Designing a minibinder against a bacterial 2Fe-2S ferredoxin-type protein

The target is a bacterial protein containing a 2Fe-2S ferredoxin-type domain. Its site spans helices and loops, mixing hydrophobic and positively charged side chains.

Target sequence: MPELFFVNENKRIDIGMGMNLREAAIDSEIDVYSNIFTKLFNCRGNGICGTCVVKIEAESIDPPNKIEEKKLKKKLMVDPSLRLACQLNVKNDMKIYTA

Starting binder, 94 residues: SKEAVYQFFKDMAEDMIERMEKYAKENNLKLIDPHIYRDKNGNVVLKAAMEDKDGQYMLFMNVMGLDKDGDPYQKPSVIKTKDPKVAEEHLKQQ

Modelled complex:
């Protein structure tokens, strides 16, 4: 089972292969929406808002998909490890940095 | 269809109002005039204000629609003010 390490929360969880990262975080009481703005206006993982931004460190990770490229465009130029939690299905161990 | 897109964003905006209601209750804020309208470009606009005990207003706006590529987008914003006239003007449609 892949292990997720939420570095800022100092929390490790084991999850099923292919589970959605946003859903895994919420189920484990990890808040991927760090401020009032993202708490109120997130798209509940529908891939239209770009508010579920996390930094990912993993040995292997799929490249950003088209939604991530569009919603993170300028942010990816600065930090290519930024991803949208709602767009990631977990396949291997990851370190996750919220906010 | 344009009506299906409108309905999708209207439903999303209604859900956001419900979140605002819960957030305001949990944080002892007064939610003021949450409402949804369609602007001249066909976008769904959500506006509201929240007032704290000190008379500080948070003025919320979220414009939702299709971008130039036909993909859904939103542009939310929040402005803080202690001037109730600024809050009143913000809550006007258009």
């Amino acid at each position: 089972m892949p292990e997720l390490f939420f570095v800022n929360e100092n929390k490790r969880i084991d999850i099923g292969m292919g589970m959605n990262l946003r859903e895994a975080a919420i189920d484990s009481e990890i808040d991927v929406y760090s401020n009032i703005f993202t708490k109120l206006f997130n798209c509940r993982g529908n891939g239209i808002c770009g508010t579920c931004v996390v930094k990912i460190e993993a040995e292997s990770i799929d490249p950003p998909n088209k939604i991530e490229e569009k919603k993170l465009k300028k942010k990816l130029m600065v930090d290519p490890s930024l991803r949208l939690a709602c767009q990631l299905n977990v396949k291997n161990d990851m370190k996750i940095y919220t906010a | 269809s344009k009506e299906a897109v409108y309905q999708f964003f209207k439903d999303m905006a209604e859900d956001m109002i419900e979140r605002m209601e819960k957030y305001a209750k949990e944080n002892n804020l007064k939610l003021i005039d949450p409402h949804i309208y369609r602007d001249k470009n066909g976008n769904v606009v959500l506006k509201a204000a929240m007032e704290d005990k000190d008379g500080q207003y948070m003025l919320f706006m979220n414009v939702m629609g299709l971008d130039k590529d036909g993909d859904p987008y939103q542009k939310p914003s929040v402005i803080k003010t202690k001037d109730p006239k600024v809050a009143e003007e913000h809550l006007k449609q258009q």

On the target, Ile36, Phe37, Leu40 and Phe41 form a hydrophobic stretch. Cys43, Arg44, Ile48 and Cys49 lie in loops, and Lys70 and Lys71 sit on a separate helix. All structures and effects here are computed, and none has been checked by experiment.

Each variant is compared with the template, meaning the best design so far. At first that is the starting binder, which cannot be placed on the target with confidence.

The first variant combines D15E and R19N in binder helix 1 and ranks worse. It lengthens an acidic side chain and removes a positive charge, but without a reliable pose, no contact explains the loss.

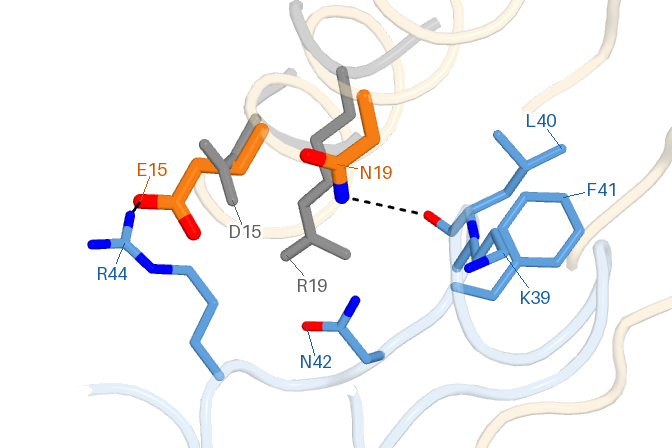
Binder edits D15E and R19N, with old side chains in gray and new ones in orange, and target residues including Leu40, Asn42 and Arg44 in blue. The close-ups each come from a single predicted structure, whose polar contacts are dashed; the description keeps to bonds found in a majority of the models.

K75D, a charge reversal in binder strand 5, is predicted to be harmless. Placement stays uncertain and the template is unchanged.

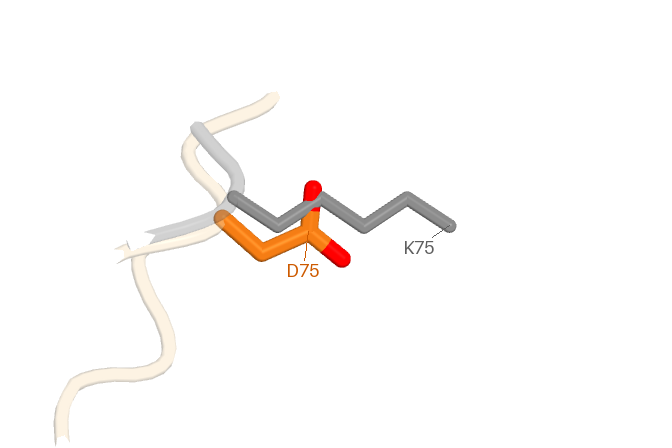
Binder edit K75D, with no target residue near enough to draw.

With D15Y and R19I in helix 1, the predicted effect is negative. Two charged binder residues give way to more hydrophobic ones, and the docking remains too unclear to say why that hurts.

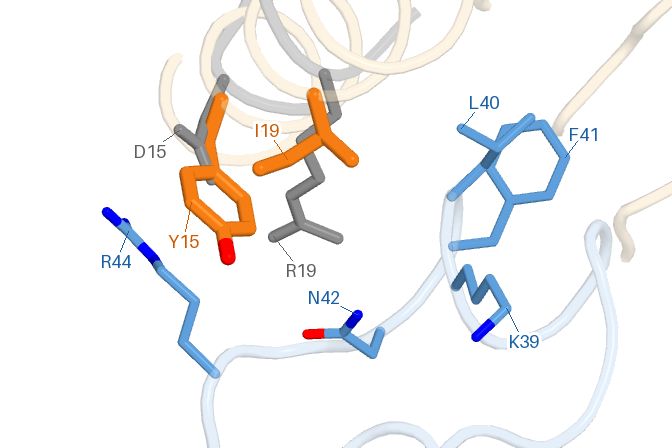
Binder edits D15Y and R19I with target Leu40, Asn42 and Arg44.

M20K in helix 1 and V78A in strand 5 together rank worse. Both reduce the binder's hydrophobic character, a possible cause, though there are no trustworthy contacts to check.

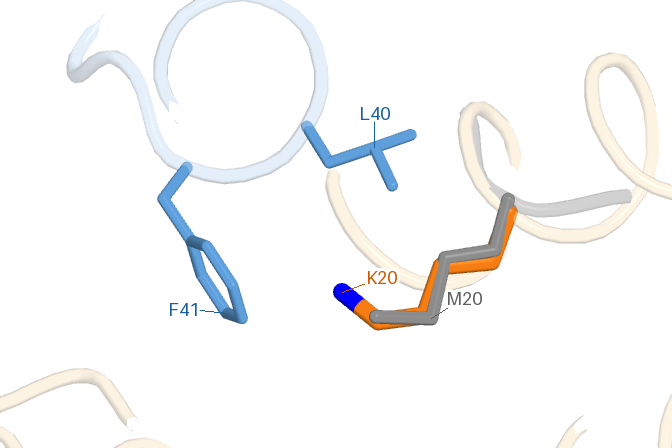
Binder edit M20K with target Leu40 and Phe41.

L46N puts a polar amide in binder strand 3 and ranks about the same. The pose is still unresolved, and leucine stays.

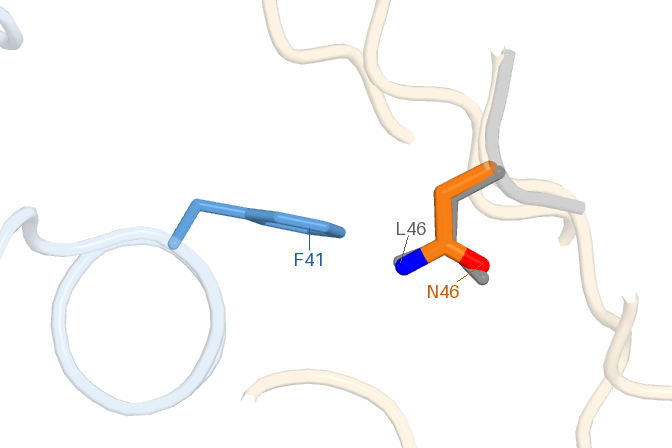
Binder edit L46N with target Phe41.

For P72G in strand 5, the predicted effect is neutral. Binder Gly72 does make a backbone hydrogen bond to target Lys71, but that brings no clear advantage, so the edit is dropped.

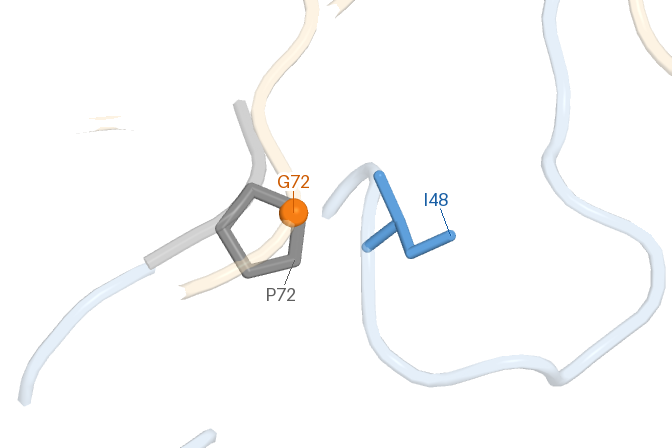
Binder edit P72G with target Ile48.

M61Q in strand 4 plus K75S in strand 5 is predicted to be harmless. These uncharged polar side chains leave the binder's placement unsettled, and neither is kept.

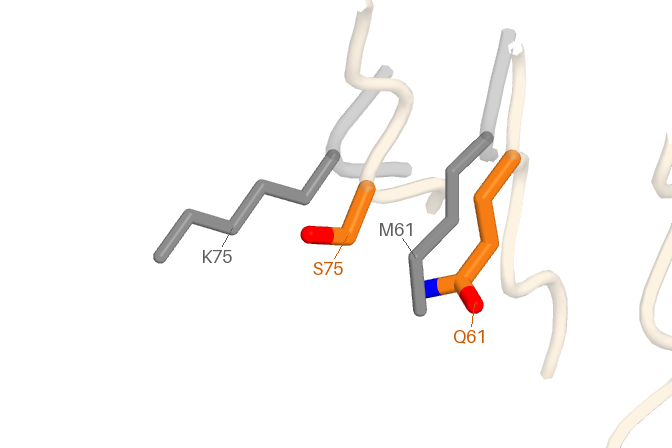
Binder edits M61Q and K75S, with no target residue in drawing range.

Pairing D15L in helix 1 with P76K in strand 5 is predicted to be harmful, with no dependable pose to explain it. Every variant replacing binder Asp15 has lost ground, but always with a second edit that could be responsible.

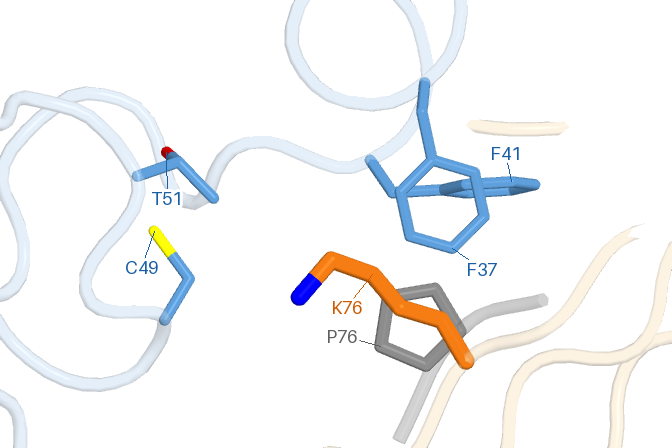
Binder edit P76K with target Phe37, Phe41, Cys49 and Thr51.

D11G in helix 1 and P72A in strand 5 leave the ranking about level. The interface remains undefined, and the starting binder is still the template.

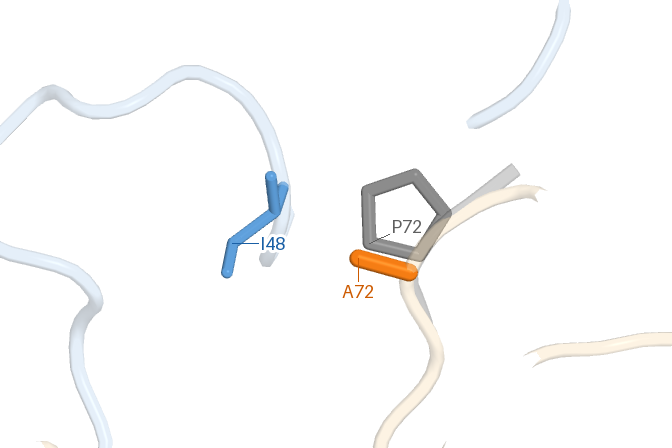
Binder edit P72A with target Ile48.

Q74I, in strand 5, ranks better and becomes the template. Where the glutamine version had no reliable placement, binder Ile74 rests against target Cys43 and Ile48. Burying an amide is costly unless its hydrogen bonds are satisfied, so a branched hydrocarbon probably suits this nonpolar loop surface better. As the only edit, it can take the credit.

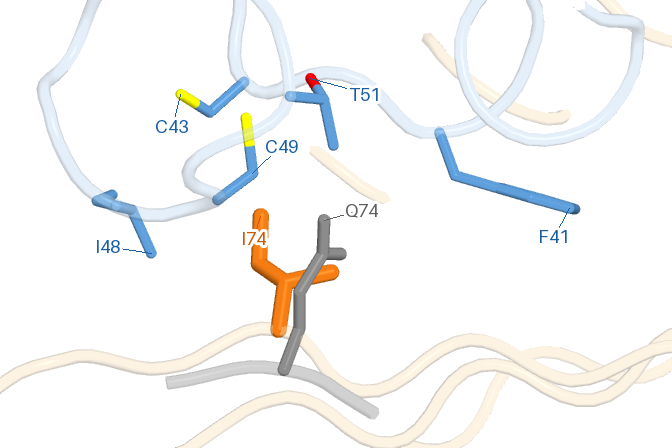
Binder edit Q74I with target Cys43, Ile48 and Cys49.

The predicted effect of M12K with Y23L, both in helix 1, is negative. Binder Met12 lies against target Cys43, whereas Lys12 hydrogen-bonds to that residue's backbone and to target Asn46. Binder Leu23 keeps the tyrosine's contacts with target Ile36 and Leu40, and binder Arg19 gains a hydrogen bond to the target's Lys39 backbone. The new bonds may not repay the lost packing and the cost of partly burying a charge, though neither edit is isolated.

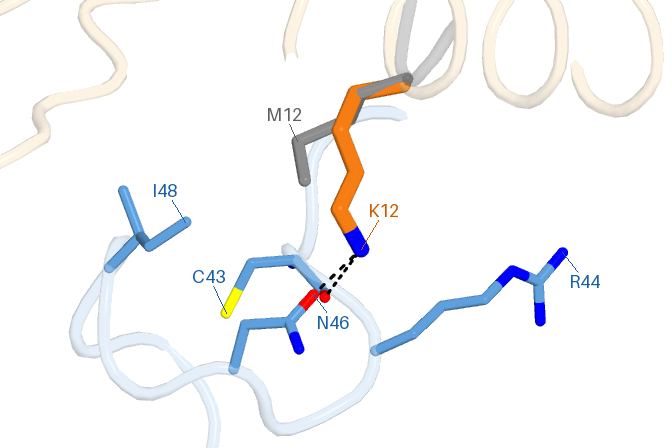
Binder edit M12K with target Cys43, Arg44, Asn46 and Ile48.

M12Y and M16Y, also in helix 1, rank far worse. In the template, binder Met12 and Met16 meet target Cys43 and Phe41 respectively; with the tyrosines, the pose becomes unreliable. Rigid rings may not fit where flexible methionines do, but either edit could be the cause.

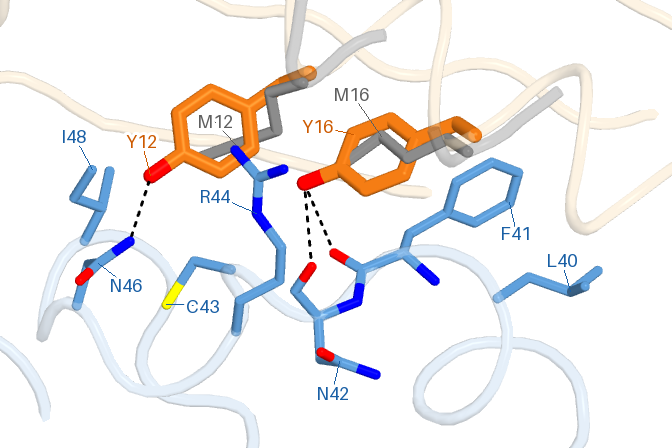
Binder edits M12Y and M16Y with target Phe41, Cys43 and neighbors.

Y23M in helix 1 with P76W in strand 5 is predicted to be helpful, and both join the template. Binder Met23 retains contact with target Ile36 and Leu40, while binder Trp76 meets target Phe37 and Phe41, as proline did. Its broad ring plausibly covers those aromatics more fully, although the gain belongs to the pair. Elsewhere, binder Arg19 gains a hydrogen bond to the target's Lys39 backbone, binder Phe60 reaches target Phe37, and binder Met58 loses target Ile36.

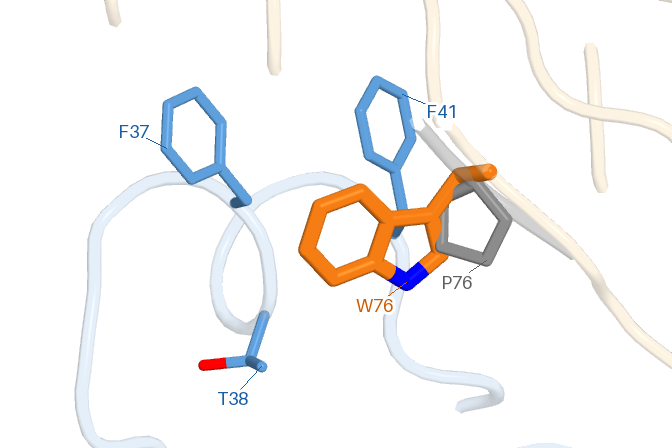
Binder edit P76W with target Phe37, Thr38 and Phe41.

For M58V and F60I in strand 4, the predicted effect is positive, and both are carried forward. Binder Met58 had no persistent contact, but Val58 sits against target Phe37. Binder Phe60 touched target Phe37, Leu40 and Phe41, while Ile60 keeps only Phe41. Binder Ile74 also picks up target Cys49. Compact beta-branched residues favor strands and may let the sheet settle closer to the target.

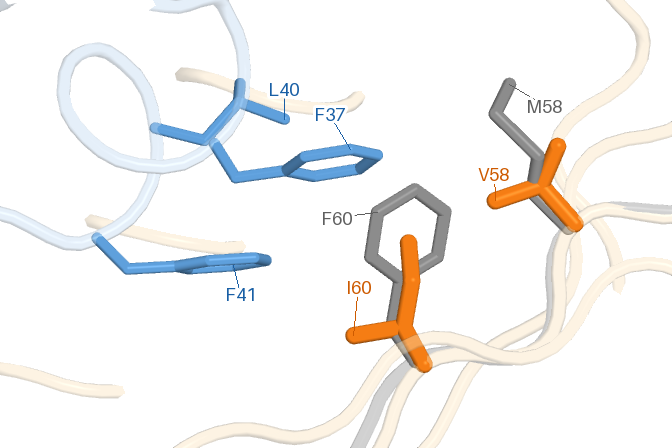
Binder edits M58V and F60I with target Phe37, Leu40 and Phe41.

M50I in strand 3 with Y73F in strand 5 ranks about the same, so the template stands. Binder position 50 has no lasting target contact either way, and either ring at 73 only grazes target Ile48 and Lys71.

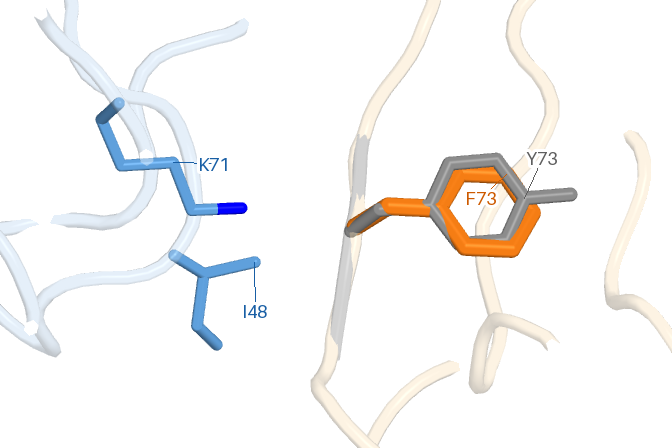
Binder edit Y73F with target Ile48 and Lys71.

M50I paired with P72A ranks better, and both edits are kept. Binder Ile50 still has no steady partner on the target, and Ala72, like proline, touches target Ile48 and makes a backbone hydrogen bond to target Lys71. The contacts do not explain the gain. Each edit appeared earlier in a neutral pair, so context may matter.

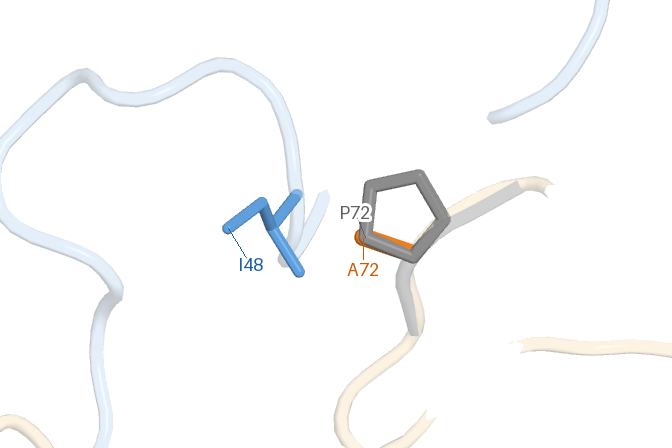
Binder edit P72A with target Ile48.

L46F in strand 3 with V58M in strand 4 is predicted to be very harmful. Binder Phe46 presses on target Phe41, which leucine only brushed, and binder Met58 keeps valine's contact with target Phe37. However, binder Phe9 loses target Ile48. The combined bulk may shift the binder, adding contact in one place at the expense of another.

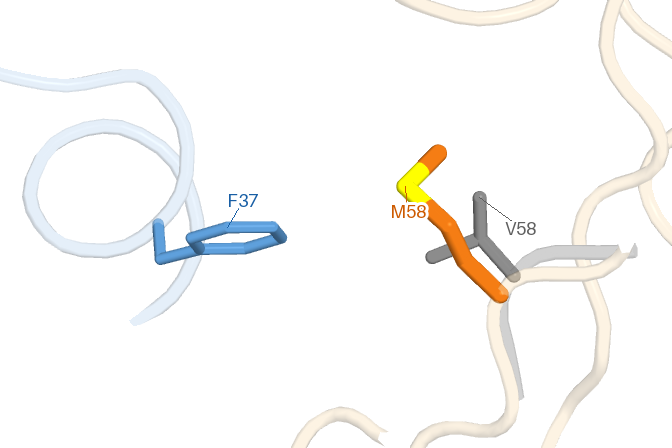
Binder edit V58M with target Phe37.

The best design overall carries Y23M, M50I, M58V, F60I, P72A, Q74I and P76W. It ranks far better than the start and has a confidently predicted interface.

Final sequence: SKEAVYQFFKDMAEDMIERMEKMAKENNLKLIDPHIYRDKNGNVVLKAAIEDKDGQYVLIMNVMGLDKDGDAYIKWSVIKTKDPKVAEEHLKQQ

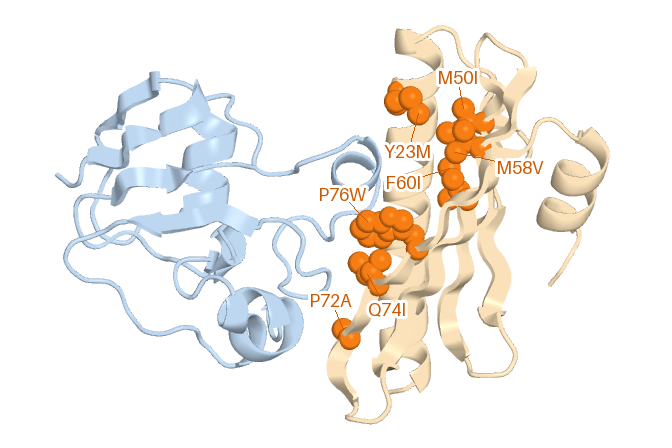
The final complex, with the target in pale blue, the binder in pale orange and side chains that differ from the start as orange spheres.

The predictions favor a hydrophobic binder face built from helix 1 and strands 4 and 5. The clearest preference is for an aliphatic residue at binder position 74, where isoleucine meets target Cys43, Ile48 and Cys49. Binder Phe8, Phe9 and Ala72 also contact target Ile48. Against target Phe37 and Phe41, the favored arrangement is a large aromatic at binder position 76 with compact Val58, Ile60 and Val78. Flexible methionines at binder positions 12, 16, 20 and 23 cover target Cys43, Phe41 and Leu40.

Acidic residues complete the modelled interface, although their contributions are not isolated: binder Asp15 forms a salt bridge with target Arg44, and binder Asp67, Asp69 and Asp71 do so with target Lys70. Binder Arg19 hydrogen-bonds to the target backbone at Leu40 and Asn42.

On the evidence of paired edits, the predictions disfavor replacing binder Asp15 and Arg19 together, putting lysine at binder positions 12, 20 or 76, placing tyrosines at both 12 and 16, and enlarging 46 and 58 together.